# Editing an antibody Fv against an ABM domain-containing protein

The target was an ABM domain-containing protein from Alphaproteobacteria.

Target sequence: MSVTIILEIKAKPGTGSEIIDNLREVLPDTRRYDGCVGLKTYQNQENPDVIVLVEEFESREKYSKYLSWRQNTGVFDKLASKLQEPPSIRYFDLTDV

Starting Fv, numbered sequentially along each chain: VH: QVQLVQSGAEVKKPGSSVKVSCKASGGNFRKYAISWVRQAPGQGLEWMGWILPLNGKTNYAQKFQGRVIITADESSNTAYMELNSLKSEDTAVYYCAKSKPLFVLENGNGVMTGFDIWGQGTMVTVSS VL: DIVLTQTPLSLPVSLGDQASISCRSSQSIDEDDPFSSLHWYLQKPGQSPKLLIYKVSKRASGVPDRFSGSGSGTDFTLKISRVEAEDLGVYFCSQTDEYQIITFGAGTKLELK

This is the structural model for those sequences.
């Protein structure tokens, strides 16, 4: 069964739109990465600096390899420099409801 | 430029406690994890624990569980390590060291990286 | 806790030699797993440790390319292609496990013959 990941990002104040633009550039490669089933990106209506990615991968192992790849390419470090705190990650199973 | 500046050397008697401070300057304290690592004279490095100031989560090496208390104060960008019930074998240099967690998990843990900045060290001598 | 075993504990060299330091982990460390990692530090005499290599093979900022890290599974190696005087000191490997518990190897002293 696939795994759903909720990734929450808190951009520096007033920079949420810049994060969206950066994500537009990098997420096509995420969608092509081995094990990525798909993802959708959401911007919080009350605080546009809060962005949530809802991602689906074939397994946690495949997602871990993807994260390691992003760390190795420096993309995570570049993203982290634009945030006010480290991103949070939560793992979910799909239910039948 | 991030720097970690520690409090000065201490001489303590067995059975007492010591509290060492580690002040971060530069950078963003909310993005850091602060670890404490000690080194007895002529010995290797021994990790004691870390704190994530963002959420106050701590993690301690089993050896120090129950004797060490690590805290942080965001308003002063300072972490503290308190070691209780001191013995002569606690004589060591105590370092604070910084990492930038990759992300934070549901249990509040930060996923640690390497220690890229270290404090200057604080010598704690325990003798009668 | 994961135990890291460094060999040798002392490594006498001449300047210009290649040096190789081993770190063996009591459990496998997957470099493709962001939850765990292996790093190398150098502590020169009288100084705080400094990060040299992170995530098995990545050089920290300002670290010369004569330093390289490699390895997988339980076996990891730090190599210095040509030892310079400034490279003398004690080298520590370190790991972070999936529970974010950190351990160090006992250290390898790189010293002149």
């Amino acid at each position: 069964m696939s795994v759903t990941i909720i990734l929450e990002i808190k951009a520096k104040p007033g920079t949420g739109s810049e994060i969206i633009d950066n994500l537009r550039e990098v997420l096509p490669d995420t969608r092509r990465y081995d094990g990525c089933v798909g993802l959708k990106t959401y911007q919080n209506q009350e605080n546009p600096d809060v962005i949530v990615l809802v991602e689906e991968f074939e397994s946690r192992e495949k997602y871990s390899k993807y994260l390691s790849w992003r760390q190795n390419t420096g993309v995570f470090d570049k993203l982290a420099s634009k945030l006010q705190e480290p991103p949070s990650i939560r793992y979910f199973d799909l239910t039948d409801v | 430029q991030v720097q970690l500046v520690q409090s000065g050397a201490e001489v303590k008697k067995p059975g007492s406690s010591v509290k060492v401070s580690c002040k971060a300057s530069g950078g963003n304290f909310r993005k850091y994890a602060i670890s404490w690592v000690r080194q007895a004279p002529g010995q290797g490095l021994e990790w004691m624990g870390w704190i994530l100031p963002l959420n106050g989560k701590t993690n301690y090496a089993q050896k120090f569980q129950g004797r060490v208390i690590i805290t942080a104060d965001e308003s002063s960008n300072t972490a503290y390590m308190e070691l209780n019930s001191l013995k002569s074998e606690d004589t060591a240099v105590y370092y604070c060291a910084k990492s930038k967690p990759l992300f934070v998990l549901e249990n509040g843990n930060g996923v640690m990286t390497g220690f890229d900045i270290w404090g200057q060290g604080t010598m704690v001598t325990v003798s009668s | 806790d994961i135990v890291l075993t460094q060999t040798p504990l002392s490594l006498p060299v001449s300047l210009g030699d290649q040096a190789s330091i081993s770190c063996r982990s009591s459990q496998s460390i997957d470099e493709d797993d962001p939850f765990s990692s292996l790093h190398w530090y150098l502590q020169k005499p009288g100084q705080s440790p400094k990060l040299l290599i992170y995530k098995v093979s990545k050089r920290a900022s300002g670290v010369p390319d004569r330093f390289s890290g490699s390895g997988s599974g339980t076996d990891f190696t730090l190599k210095i292609s040509r030892v310079e005087a400034e490279d003398l000191g004690v080298y520590f490997c370190s790991q972070t496990d999936e529970y974010q518990i950190i351990t160090f190897g006992a250290g390898t002293k790189l010293e002149l013959k």

Every structure and every effect on binding described here was computed, not measured.

## 1. VH Arg30→Lys

The VH Arg30→Lys variant was predicted to underperform the parent sequence and was set aside. In CDR-H1, arginine had formed a salt bridge with target Glu85, whereas lysine only grazed target Gln84 and Pro86. Positive charge alone was apparently insufficient without arginine's reach and broad guanidinium group.

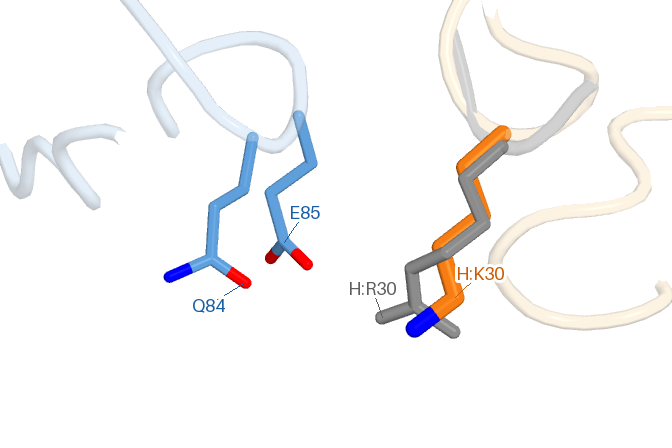
VH Arg30→Lys beside target Gln84 and Glu85, with the old side chain gray, the new one orange and target residues blue. In every panel, a dashed line is a polar contact in that particular model; the text counts only contacts that most of the models share.

## 2. VH Val104→Ala

Judged against the parent sequence, VH Val104→Ala greatly diminished predicted binding and was dropped. This CDR-H3 valine had rested on target Pro86 while making backbone-to-backbone hydrogen bonds with target Pro87 and Ile89. The alanine variant could not be placed confidently. Valine's branched, nonpolar side chain probably both covered the proline and favored the extended backbone needed for pairing.

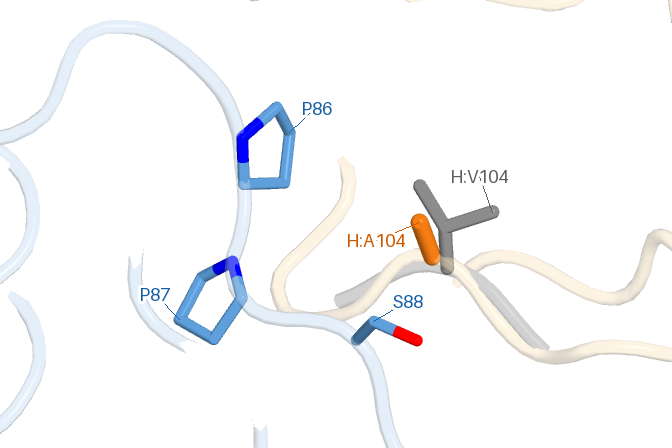
VH Val104→Ala with target Pro86, Pro87 and Ser88.

## 3. VL Asp33→Ile

Under VL Asp33→Ile, predicted affinity fell, so the parent sequence stood. The CDR-L1 aspartate had brushed target Ser64 and Ser68. Isoleucine made no lasting contact, and neighboring VL Pro34 lost its packing against target Leu67. A bulky hydrophobic residue may have disturbed the loop's shape.

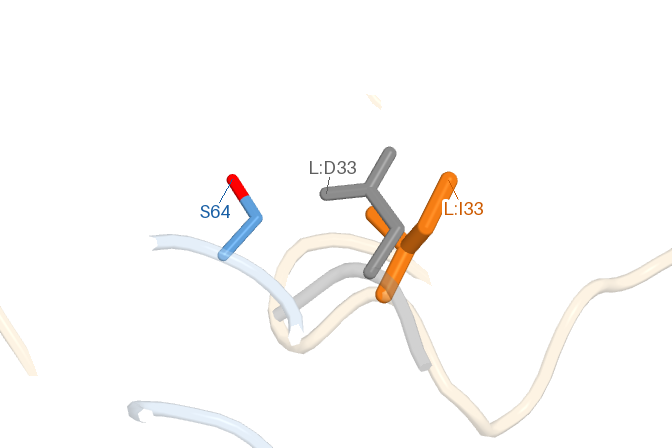
VL Asp33→Ile near target Ser64.

## 4. VH Glu106→Trp

VH Glu106→Trp worsened predicted binding and was discarded. The CDR-H3 glutamate had lain against Arg90 on a target strand, but no reliable pose emerged with tryptophan. Losing a negative charge beside the arginine was one plausible cost.

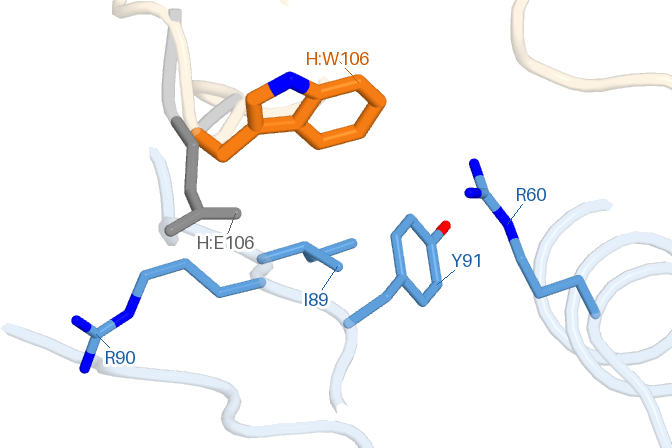
VH Glu106→Trp with target Arg60, Ile89, Arg90 and Tyr91.

## 5. VL Tyr99→Asp

Predicted binding after VL Tyr99→Asp was better than that of the parent sequence, and the edit was carried forward. Neither residue at this CDR-L3 position touched the target consistently. VH Phe103 gained packing against target Leu7, hinting at an indirect effect, but the contacts did not really explain the improvement.

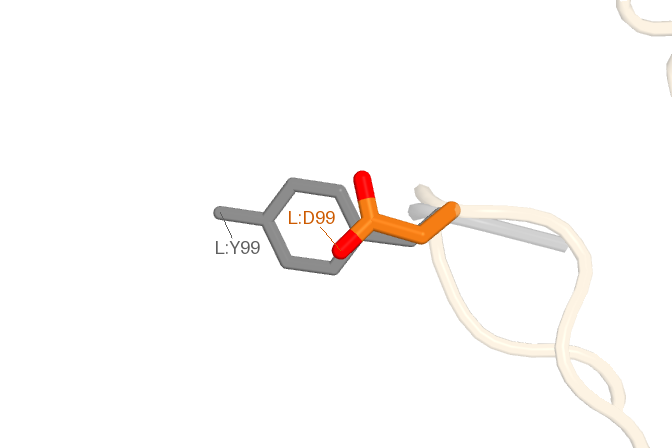
VL Tyr99→Asp, with no target residue close enough to draw.

## 6. VH Pro101→Val

VH Pro101→Val stabilized the modelled complex and joined the parent sequence. Proline in CDR-H3 had only skimmed target Pro86, whereas valine packed against it. That nonpolar contact, perhaps helped by a freer backbone, seemed to outweigh two losses: VH Leu102 against target Phe76, and VH Phe103 against target Leu7.

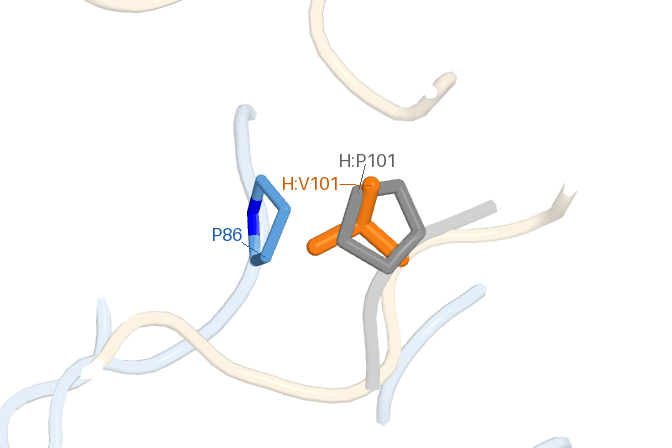
VH Pro101→Val beside target Pro86.

## 7. VH Val101→Tyr / VH Phe103→Tyr / VL Phe35→Glu

The VH Val101→Tyr / VH Phe103→Tyr / VL Phe35→Glu candidate underperformed the parent sequence in predicted binding and was not kept. VH Tyr101 left target Pro86 for Gln71, Phe76 and Asp77, while VH Tyr103 preserved phenylalanine's contacts with target Leu67, Phe76, Pro87 and Ile89. In CDR-L1, VL Glu35 exchanged faint contacts with target Ser64 and Tyr91 for one with Arg60.

VH Leu102 took up packing on target Pro86, and VL Tyr54 gained a hydrogen bond to target Asp77. These gains did not rescue the candidate, and no single edit could be blamed.

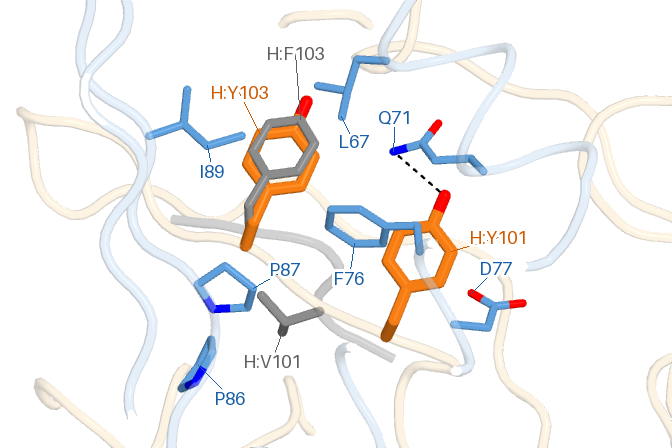
VH Phe103→Tyr / VH Val101→Tyr among target Leu67, Gln71, Phe76, Asp77, Pro86, Pro87 and Ile89.

## 8. VH Leu102→His / VL Pro34→Asn / VL Phe35→Leu

Relative to the parent sequence, VH Leu102→His / VL Pro34→Asn / VL Phe35→Leu diminished predicted binding and was dropped. VH His102, like leucine, touched the target only lightly, and VL Leu35 lost steady contact. VL Asn34 retained packing on target Ser64 and Leu67, adding hydrogen bonds to the Ser64 backbone and to Ser68.

Elsewhere, VH Phe103 came off target Phe76, and two hydrogen bonds disappeared: VH Asn28 to the target Gln84 backbone, and the VL Glu31 backbone to target Ser68. The local gains may have come at the expense of the wider fit.

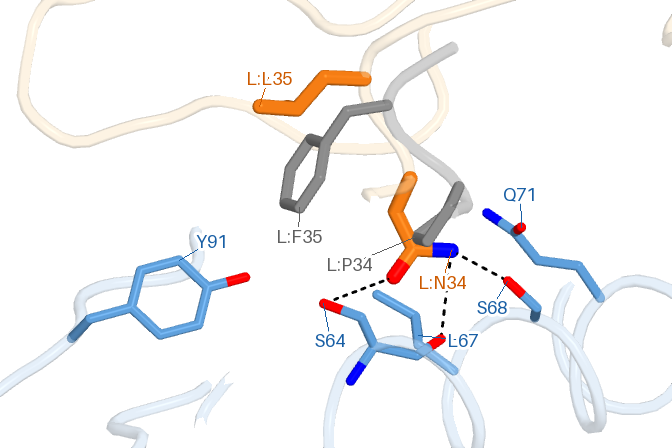
VL Pro34→Asn / VL Phe35→Leu with target Ser64, Leu67, Ser68, Gln71 and Tyr91.

## 9. VH Leu54→Asn / VH Leu102→Phe / VL Lys58→Arg

With VH Leu54→Asn / VH Leu102→Phe / VL Lys58→Arg, predicted affinity declined, leaving the parent sequence in place. In CDR-H2, VH Asn54 gave up leucine's packing on target Glu85. VH Phe102 settled against target Gln71, and VL Arg58 in CDR-L2 still packed and hydrogen-bonded with target Asn72, now at its backbone. The lost packing was a possible cause, though it was not isolated.

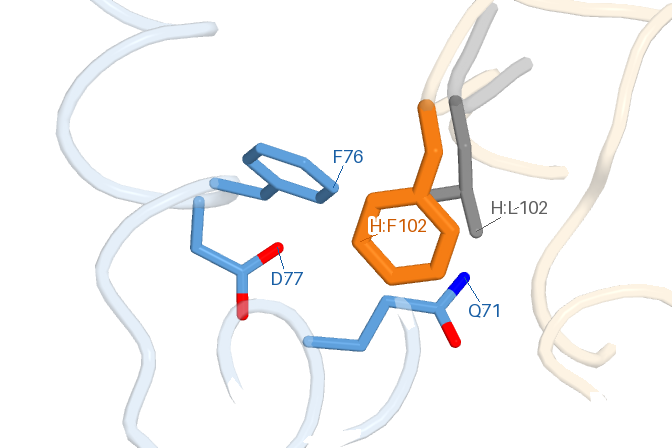
VH Leu102→Phe with target Gln71, Phe76 and Asp77.

## 10. VH Leu54→Gly / VH Val101→Phe / VH Val104→Thr

VH Leu54→Gly / VH Val101→Phe / VH Val104→Thr sharply worsened predicted binding and was discarded. VH Gly54 lost target Glu85, and VH Phe101 moved from target Pro86 to Phe76. VH Thr104 kept valine's packing and backbone bonds but put a hydroxyl where a methyl had been. Together, the edits probably thinned the nonpolar cover over this target loop.

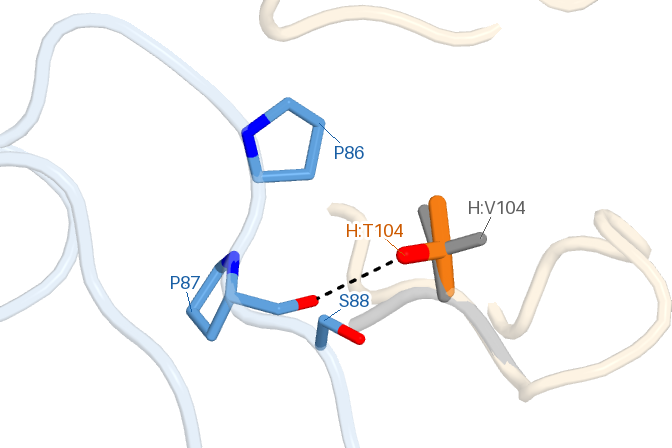
VH Val104→Thr with target Pro86, Pro87 and Ser88.

## 11. VL Glu31→Pro

Predicted binding after VL Glu31→Pro was about on par with the parent sequence, which was retained. The glutamate's backbone had hydrogen-bonded to target Ser68, which proline merely brushed. That CDR-L1 bond appeared dispensable, unless stiffening the loop offset its loss.

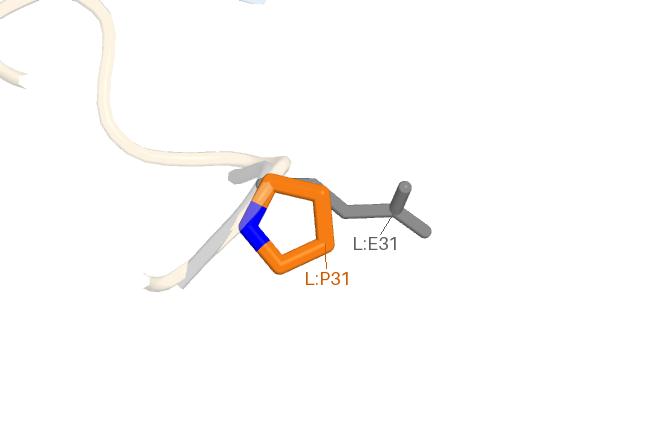
VL Glu31→Pro, with no target residue within drawing range.

## 12. VH Lys100→Pro / VH Glu106→Pro / VH Phe115→Leu

VH Lys100→Pro / VH Glu106→Pro / VH Phe115→Leu destabilized the modelled complex and was not adopted. VH positions 100 and 115 lacked steady target contacts before and after. VH Pro106 left target Arg90 for Ile89 and Tyr91, while VH Val104 gained packing on target Ser88 and VL Pro34 on target Ser68. Either the lost glutamate or a reshaped CDR-H3 could have been responsible.

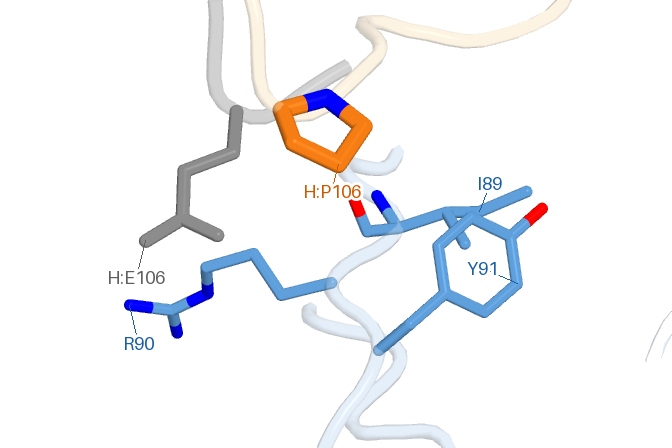
VH Glu106→Pro with target Ile89, Arg90 and Tyr91.

## 13. VH Leu54→Val

The VH Leu54→Val variant roughly matched the parent sequence in predicted binding and did not replace it. Valine still packed on target Glu85, although VH Asn28 lost its hydrogen bond to the target Gln84 backbone. A smaller aliphatic side chain seemed sufficient here.

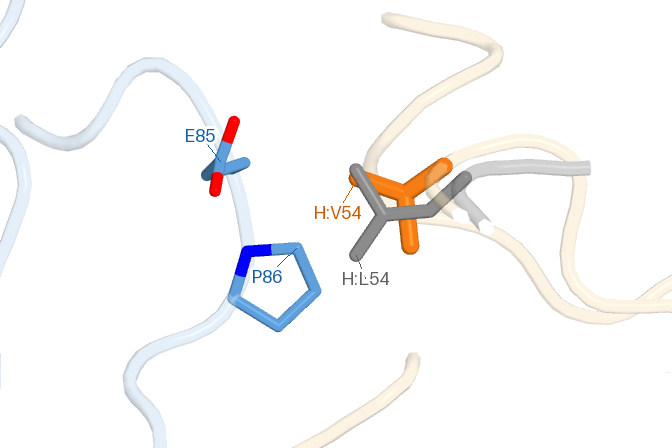
VH Leu54→Val beside target Glu85 and Pro86.

## 14. VL Lys58→Asn

Against the parent sequence, VL Lys58→Asn made little difference to predicted binding, and lysine stayed. Asparagine kept a hydrogen bond to target Asn72 but lost the packing, which VL Lys55 took over. VH Leu105 also gained contact with target Ile89. Positive charge at VL position 58 appeared unnecessary.

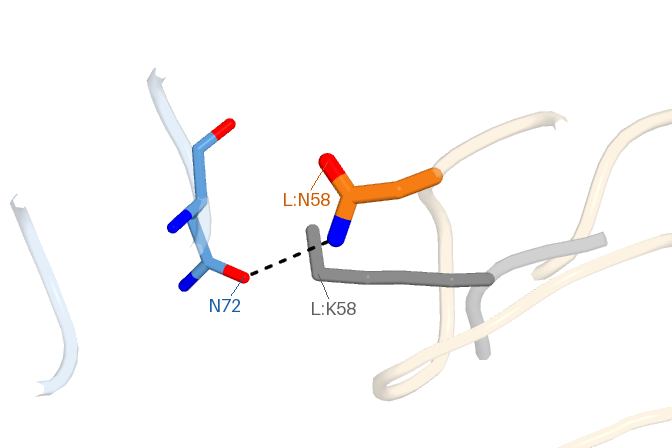
VL Lys58→Asn beside target Asn72.

## 15. VL Asp33→Asn / VL Phe35→Tyr / VL Ser36→Thr

Under VL Asp33→Asn / VL Phe35→Tyr / VL Ser36→Thr, predicted affinity rose, and all three edits entered the parent sequence. VL Tyr35 hydrogen-bonded to target Tyr91, which phenylalanine had only grazed. VL Asn33 made slight contact with target Ser68, and VL Thr36, like serine, had no steady partner.

VL Pro34 gained packing on target Ser68, VH Leu102 regained target Phe76, and VH Lys31 added a hydrogen bond to the target Ser81 backbone. The tyrosine hydroxyl offered an attractive explanation, but it was never tested alone.

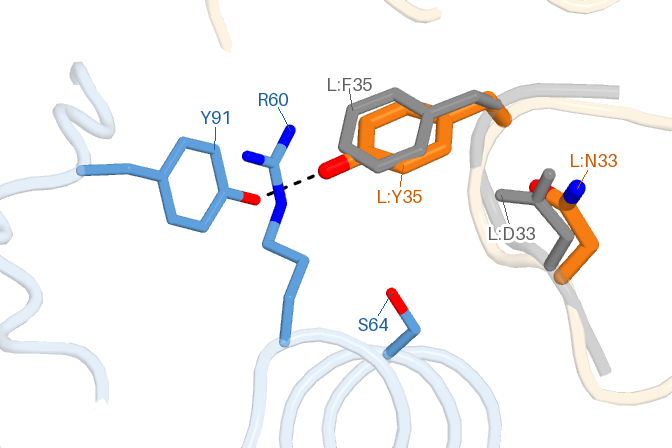
VL Phe35→Tyr / VL Asp33→Asn with target Arg60, Ser64 and Tyr91.

## 16. VH Glu106→Met

VH Glu106→Met weakened predicted binding and was set aside. Methionine packed on target Arg90 as glutamate had, so lost contact was not the explanation. As with tryptophan and proline, the missing negative charge may have mattered, although no salt bridge had been modelled there.

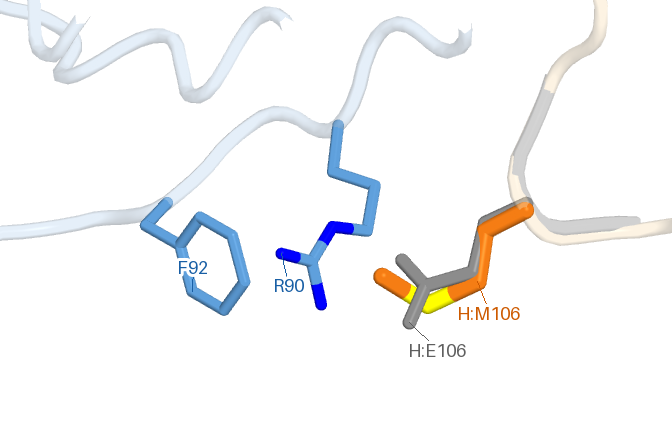
VH Glu106→Met with target Arg90 and Phe92.

## The final design and what the target favored

Candidate 15 was the best overall, carrying VH Pro101→Val / VL Asp33→Asn / VL Phe35→Tyr / VL Ser36→Thr / VL Tyr99→Asp. Its interface was confidently modelled, and its predicted binding was far better than the starting design's.

Final sequence: VH: QVQLVQSGAEVKKPGSSVKVSCKASGGNFRKYAISWVRQAPGQGLEWMGWILPLNGKTNYAQKFQGRVIITADESSNTAYMELNSLKSEDTAVYYCAKSKVLFVLENGNGVMTGFDIWGQGTMVTVSS VL: DIVLTQTPLSLPVSLGDQASISCRSSQSIDEDNPYTSLHWYLQKPGQSPKLLIYKVSKRASGVPDRFSGSGSGTDFTLKISRVEAEDLGVYFCSQTDEDQIITFGAGTKLELK

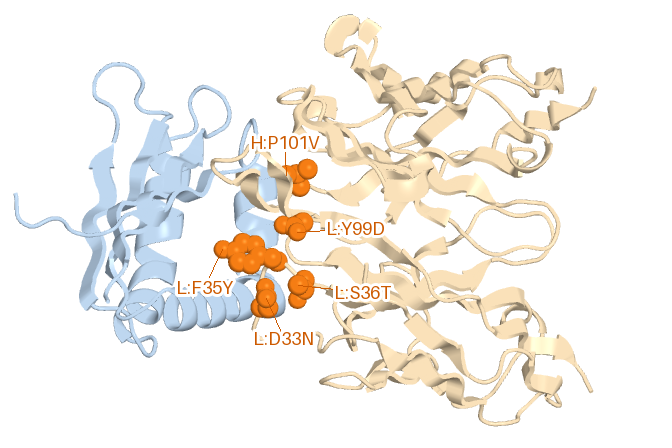
The whole final complex, with the target pale blue, the binder pale orange and side chains that differ from the start as orange spheres.

The predictions favored a nonpolar CDR-H3 core. VH Val101 and Val104 covered target Pro86, the latter also pairing with the target backbone at Pro87 and Ile89. VH Phe103 lay on target Leu67, Phe76, Pro87 and Ile89, with VH Leu102 against target Gln71 and Phe76.

Around this core, they favored arginine at VH 30 for target Glu85, leucine or valine at VH 54, and glutamate at VH 106 beside target Arg90. In the final model, VH Lys31 bonded to the target backbone at Ala80, Ser81 and Leu83, and VH Lys100 formed a salt bridge with target Asp77. The best light chain set Pro34 against the target helix at Ser64, Leu67 and Ser68 and offered Tyr35 to target Tyr91, with aspartate at VL 99 helping for unclear reasons. VL 31 and 58 each tolerated a substitution.

The predictions argued against alanine at VH 104, lysine at VH 30, uncharged replacements at VH 106 and isoleucine at VL 33. Aromatics at VH 101 and glycine or asparagine at VH 54 also looked unfavorable, though they were seen only in combinations.